The target was a nucleotide pyrophosphohydrolase from an unclassified Clostridium, or possibly one domain of that protein.

Target sequence: MLGDAIDKLAEYGDETYWRHYVKSSASDLVHLLSKTKEEKKSGKILESADRENFVELLADLIISADALSVSCGLDDSVSKEIKIRLKNI

The site lay across the target's helices. It included an aromatic stretch around Tyr12, Tyr17, Trp18 and Tyr21, a polar patch at Ser24 and Ser25, and the acidic residues Asp28, Glu52, Glu56 and Asp60. The binder was a helical minibinder of 92 residues, which at the outset had no reliably modelled position on the target.

Starting binder sequence: MTLDEALESGKIAREIGEKVRNGEISKEEAVEEVREELSKYATPEQRESIVKVYEEFKKNPGELNKIAIKYFPLDVSLARKVVRDAIRIFGQ

All the structures and changes in binding that follow came from computation, and none was measured. Each trial was built on the running best and compared with it.

The first trial, R80Q, was predicted to impair binding. The replacement exchanged a positive side chain in the binder's fifth helix for a shorter, neutral one. Neither version settled convincingly on the target, so there were no dependable contacts to explain the difference. The starting design remained the running best.

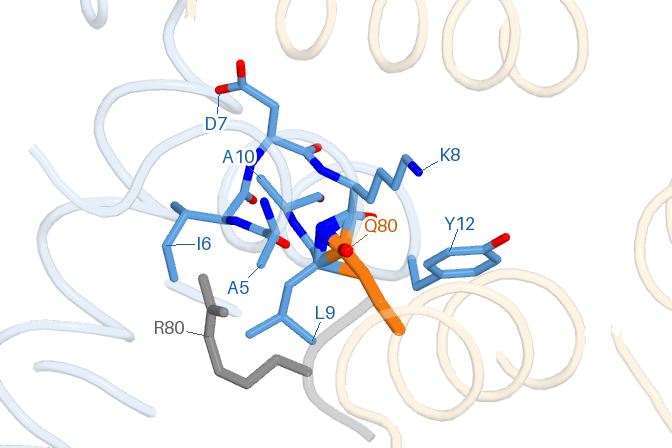
R80Q near target Leu9 and Tyr12, with the old binder laid onto the new pose, the old side chain in gray, the new one in orange and target residues in blue. In every panel, a dashed line is a polar contact in that particular model; only those that persist from model to model count as bonds in the text.

Trial 2 made the replacement N65Y, and computed binding went up sharply. The binder now took a well-defined position, with Tyr65, in its fourth helix, resting against target Leu9 and Tyr12. A tyrosine ring offers a broad surface to both aliphatic and aromatic neighbours, which probably helped anchor this helix. This design became the running best.

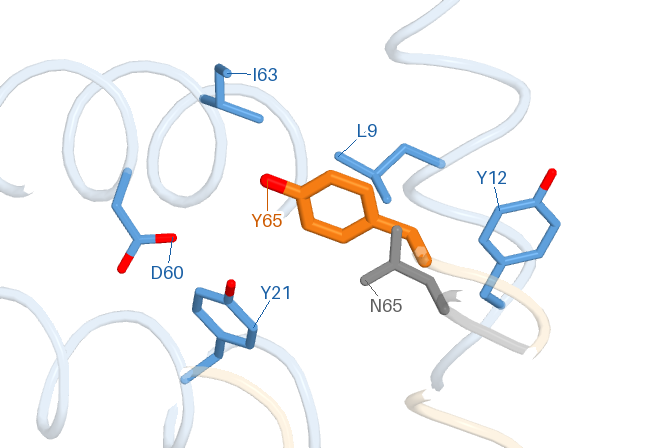
N65Y with target Leu9, Tyr12, Tyr21, Asp60 and Ile63.

Trial 3 combined R14A, F72L, V76I and R80H, and was predicted to bind far worse. Binder Arg14 had formed salt bridges with target Glu52 and Glu56 and a hydrogen bond to Asn53. Binder Val76 had lain against target Tyr17, His20 and Tyr21, while binder Arg80 had paired with target Asp28 and Asp60. The variant had no reliable placement. Losing the arginines from an acidic surface was a plausible cause, though no replacement could be blamed individually, and all were dropped.

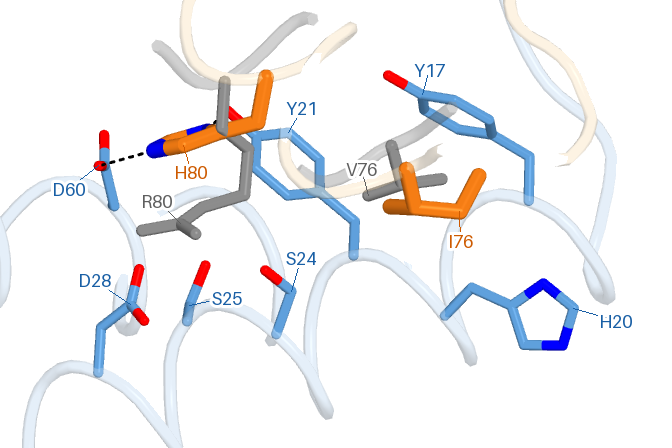
R80H and V76I with target Tyr17, His20, Tyr21, Ser24, Asp28 and Asp60.

With E33L and K81Y in trial 4, computed binding stayed about level. Binder position 33, in the second helix, made no lasting target contact either way. Tyr81, unlike the lysine before it, hydrogen-bonded to target Asp28, and binder Ser77 gained a hydrogen bond to target Ser24. However, binder Leu7 and Arg14 lost their contacts with target Asn53. The gains and losses may have cancelled, and the running best stood.

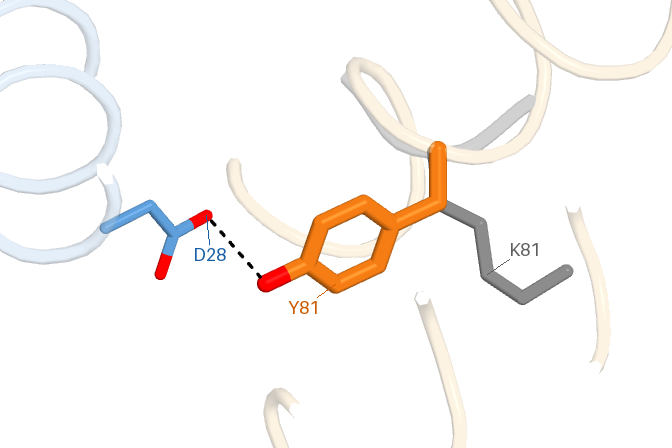
K81Y with target Asp28.

Trial 5 paired L74N with I87V and left predicted binding essentially unchanged. Neither binder position, one in a loop and one in the fifth helix, engaged the target steadily before or after. Both seemed to tolerate these replacements, which were not kept.

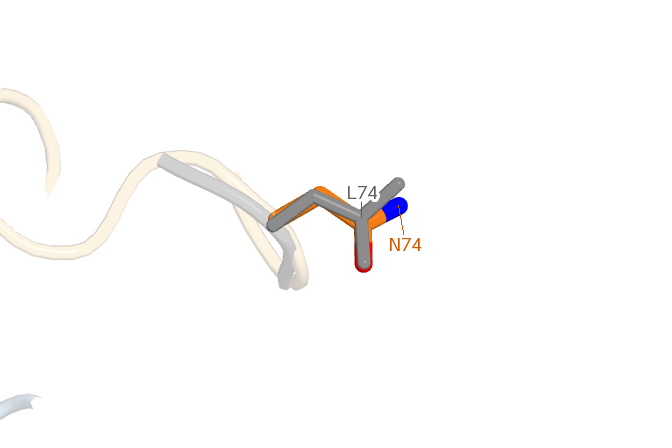
L74N, with no target residue close enough to draw.

In trial 6, L7S and R80Y sent computed binding down steeply. Binder Leu7 had leaned on target Asn53. Besides its salt bridges, binder Arg80 had packed along target Tyr21, Ser24 and Ser25 and hydrogen-bonded to Ser24. Tyrosine supplies bulk but no positive charge, and serine offers little packing surface, so either might have explained why the binder no longer docked reliably. Both were discarded.

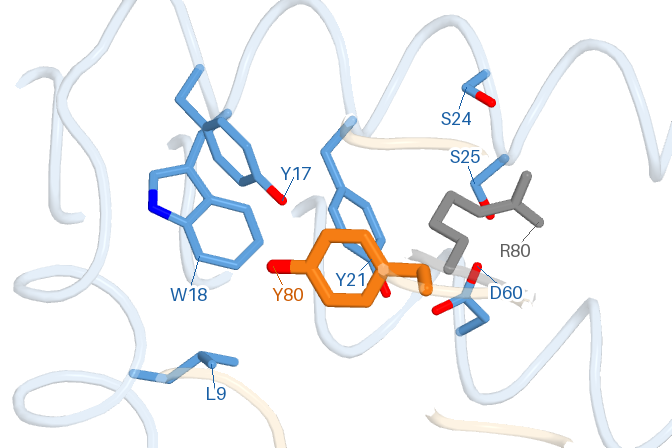
R80Y, with the variant laid onto the earlier design's pose, beside target Tyr21, Ser24, Ser25 and Asp60.

Trial 7 tested K81Y alone, and it was predicted to bind about as well as the running best. Again binder Tyr81 hydrogen-bonded to target Asp28 and binder Ser77 to target Ser24, while binder Arg14 lost its bond to target Asn53. New hydrogen bonds did not amount to a net gain, and the replacement was set aside.

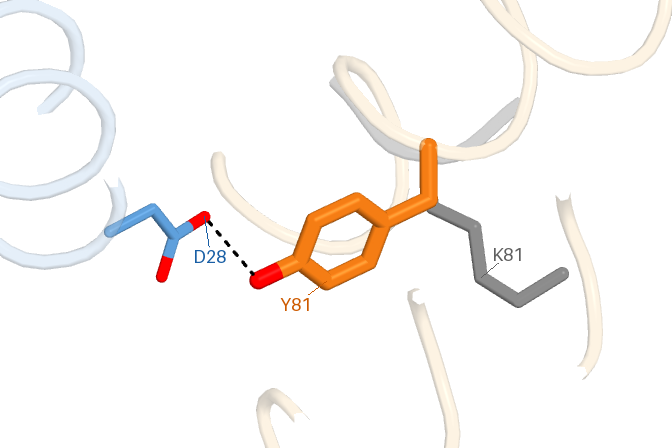
K81Y beside target Asp28.

Trial 8 brought together I12F, G62D, I69V and A86L, and computed binding went down. Of these binder positions, only 69, in the fourth helix, was in steady contact with the target. Isoleucine there had reached target Tyr12, Tyr17 and Trp18, whereas valine, one carbon smaller, no longer reached Trp18. Poorer filling of this aromatic patch was a reasonable explanation, although the other replacements could have contributed. None was retained.

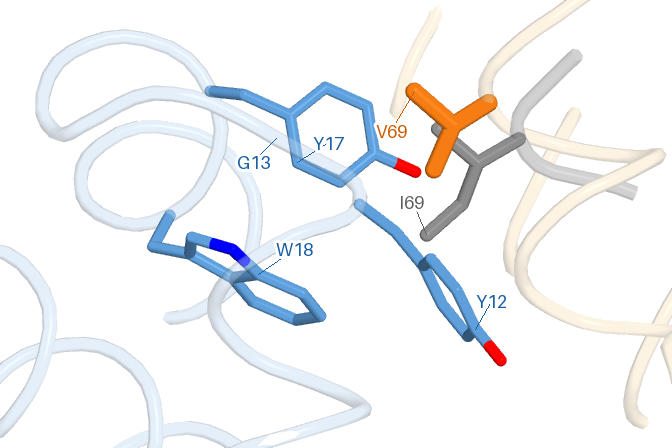
I69V with target Tyr12, Gly13, Tyr17 and Trp18.

F72M, the sole replacement in trial 9, was predicted to impair binding severely. Neither phenylalanine nor methionine in this binder loop held a steady contact with the target, so the contacts did not explain the loss. The running best kept Phe72.

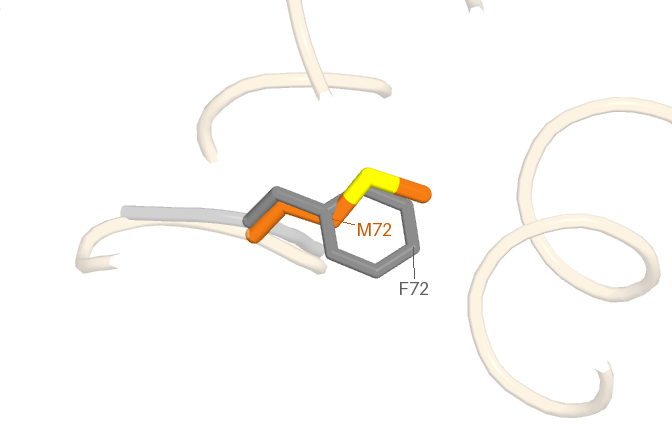
F72M, with no target residue near enough to be shown.

Trial 10 introduced I69L, S77R, R80Q and R84Q, and the design was predicted to bind much worse. Binder Ser77 had only grazed target Ser24, and binder Arg84 had only brushed target Asp28, Glu56 and Leu57. Binder Ile69 and Arg80 had been more deeply engaged, with the aromatic patch and the aspartates respectively. The variant lost its defined placement, as had happened in trials 3 and 6 when Arg80 was replaced, but the cause could not be isolated. The set was rejected.

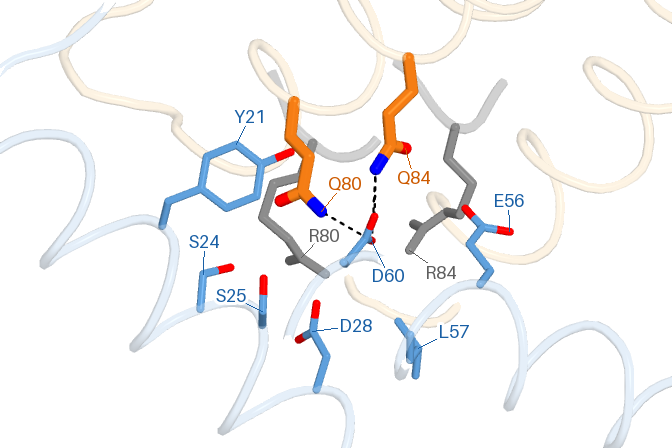
R80Q and R84Q with target Tyr21, Ser24, Asp28, Glu56, Leu57 and Asp60.

For K66L, in trial 11, computed binding went down. Binder Lys66 had packed against target Tyr12, and leucine extended that contact to Lys8 and Leu9. Next door, binder Tyr65 gained a hydrogen bond to target Asp60 and contact with Ile63, but left Tyr12. Disturbing that aromatic pairing may have cost more than the new contacts repaid. Lys66 stayed.

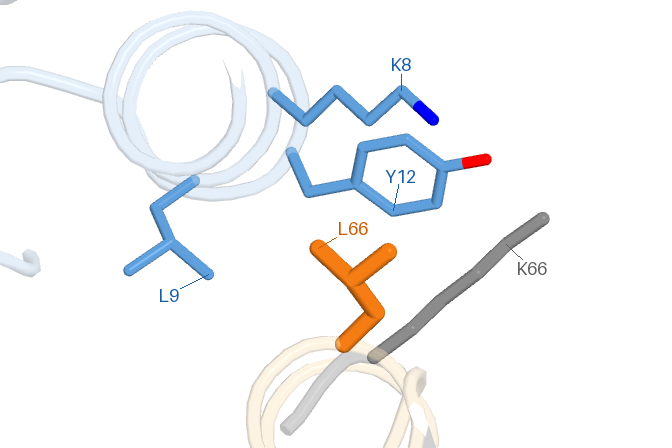
K66L with target Lys8, Leu9 and Tyr12.

Trial 12 combined E33L, V51A, L64I and K81Y, and was predicted to improve binding greatly. Binder positions 33, 51 and 64 had no steady target contact before or after. The hydrogen bonds from binder Tyr81 to target Asp28 and from binder Ser77 to target Ser24 returned, this time with no contacts lost elsewhere. Since E33L and K81Y together had been neutral, V51A or L64I presumably mattered, perhaps by adjusting how the binder's helices sat together. All four were carried into the new running best.

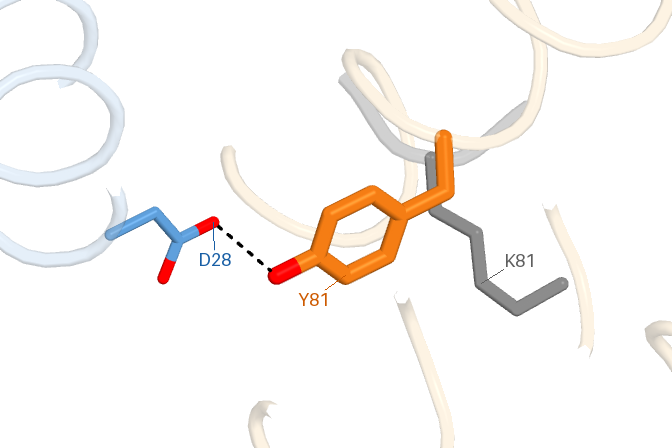
K81Y and its target neighbour Asp28.

Trial 13 made two reversions, L33E and Y65N, and was predicted to bind worse. Binder position 33 remained out of contact. Binder Asn65 still touched target Leu9 and Tyr12, but its small polar amide probably covered them less well than a tyrosine ring. That agreed with trial 2, though L33E might have shared the responsibility. Neither reversion was kept.

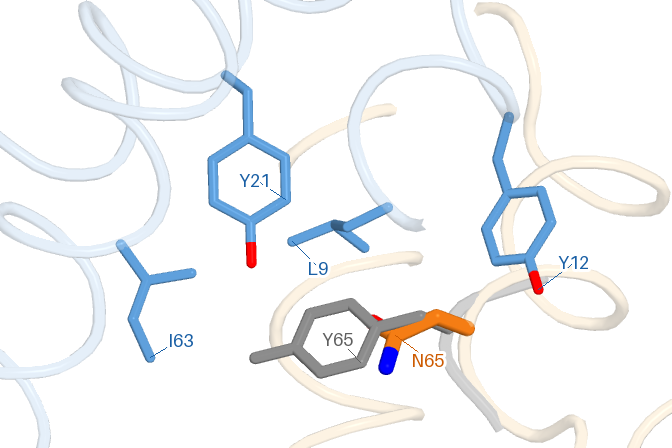
Y65N with target Leu9, Tyr12, Tyr21 and Ile63.

With I12V and F72M in trial 14, computed binding went up. Binder position 12, in the first helix, made no steady target contact, and Met72 only skimmed target Tyr17, as Phe72 had. The contacts did not account for the gain. Because F72M alone had been very unfavorable in trial 9, its effect apparently depended on the rest of the binder. This became the running best.

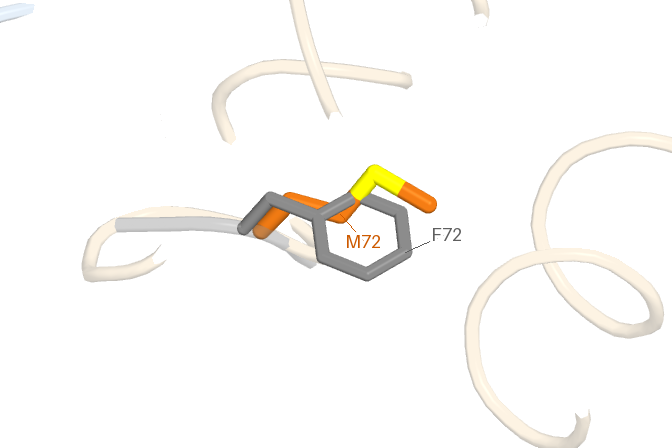
F72M, with no target residue within drawing distance.

Trial 15, K11E with I69V, was predicted to bind far worse. Binder Val69 again fell short of target Trp18. Binder Glu11 made glancing contact with target Ala49 and Asn53, where lysine had made no steady contact, bringing negative charge toward an acidic region. Binder Arg14 gained a salt bridge to target Glu52 and binder Arg88 a hydrogen bond to target Asn53, but binder Arg14 and Arg84 stopped packing on target Glu56. Charge repulsion, the smaller valine or both may have been responsible, and both replacements were dropped.

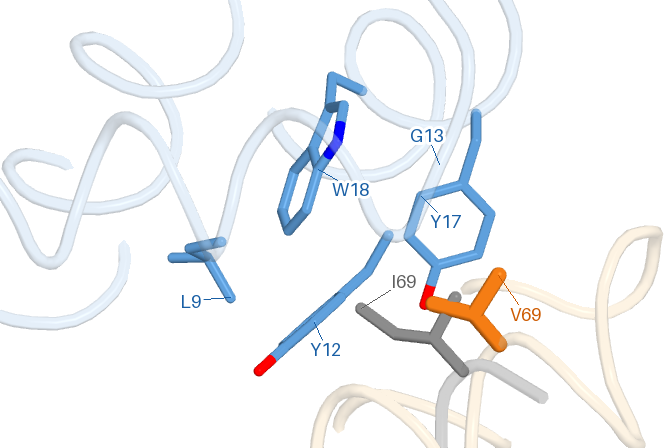
I69V with target Leu9, Tyr12, Tyr17 and Trp18.

In trial 16, Y65H brought computed binding down sharply. Binder His65 still lay against target Leu9 and Tyr12, and binder Arg84 gained a salt bridge to target Glu56. But binder Ile69 lost target Trp18, and binder Arg14 lost its hydrogen bond to target Asn53 and its packing on Glu56. Like asparagine, histidine is smaller and more polar than tyrosine, and it seemed to seat the binder less well. Tyr65 was retained.

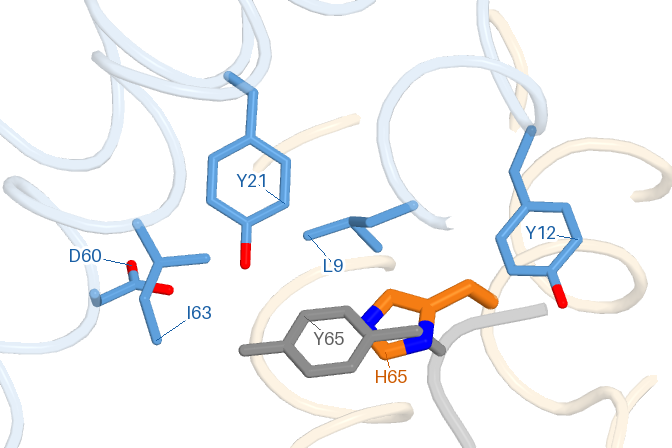
Y65H with target Leu9, Tyr12, Tyr21, Asp60 and Ile63.

Trial 17 paired G17A with Y81K and was predicted to impair binding heavily. Binder position 17, in the first helix, had no steady target contact in either form. Lys81 gave up the tyrosine's hydrogen bond to target Asp28, and binder Arg14 no longer packed on target Glu56. Tyr81 may have mattered more in this design than in trial 7, or alanine's added methyl group may have crowded the binder's own fold. The running best was unchanged.

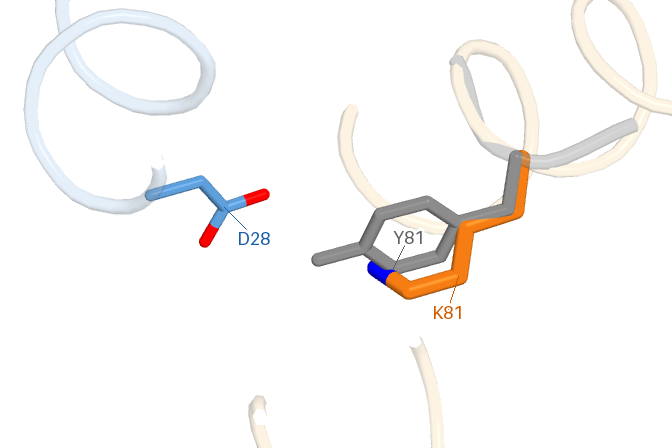
Y81K with target Asp28.

Trial 18 made the replacement R80K, and computed binding went down a long way. Binder Lys80 kept the packing on target Tyr21 and Ser24, the hydrogen bond to Ser24 and the salt bridge to Asp28. It lost contact with target Ser25, and it touched Asp60 without forming a salt bridge. Positive charge alone was apparently not enough: arginine's broad guanidinium group could span both aspartates, which lysine's single amine did not. Arg80 stayed.

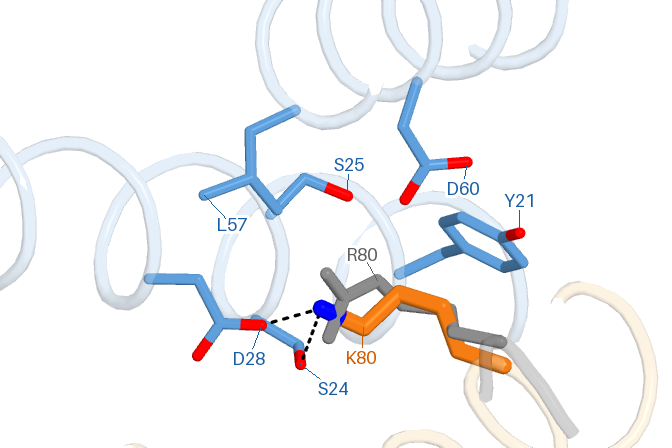
R80K with target Tyr21, Ser24, Ser25, Asp28, Leu57 and Asp60.

The best design overall came from trial 14 and carried I12V, E33L, V51A, L64I, N65Y, F72M and K81Y. It had a confidently modelled interface and was predicted to bind far better than the start.

Final binder sequence: MTLDEALESGKVAREIGEKVRNGEISKEEAVELVREELSKYATPEQRESIAKVYEEFKKNPGEIYKIAIKYMPLDVSLARYVVRDAIRIFGQ

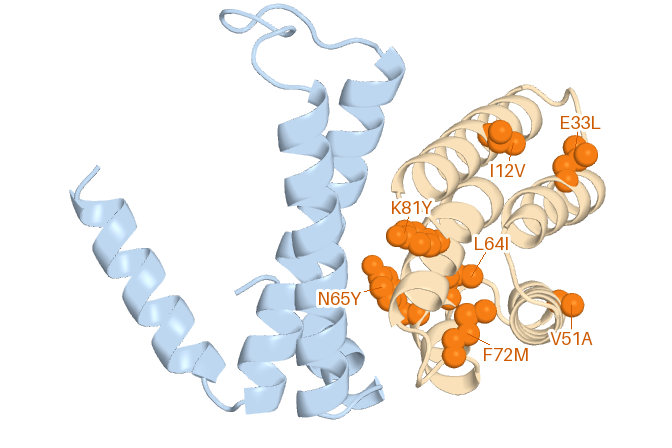
The final complex, with the target in pale blue, the binder in pale orange and side chains that differ from the start as orange spheres.

Taken together, the predictions favored a binder that covered the target's aromatic patch with well-fitted hydrophobic side chains. That meant tyrosine at binder position 65 against target Leu9 and Tyr12, with Lys66 beside it, isoleucine at 69 reaching target Trp18, and valine at 76 against target Tyr17, His20 and Tyr21.

For the acidic surface they favored arginine, most clearly at binder position 80, between target Asp28 and Asp60. Binder Arg14, Arg84 and Arg88 gathered around target Glu56, while binder Ser77 and Tyr81 supplied hydrogen bonds to target Ser24 and Asp28. In the binder's first helix, Leu3 rested on target Asp28 and His31, Asp4 paired with target Lys35, and Leu7 met target Asn53, although these were not tested individually.

The predictions argued against replacing binder Arg80, even with lysine, against smaller polar residues at 65 and against leucine at 66. Less certainly, they disfavored shortening Ile69 or placing an acid at binder position 11. Extra contacts alone did not ensure better computed binding, and replacements away from the interface had to be judged in the design that carried them.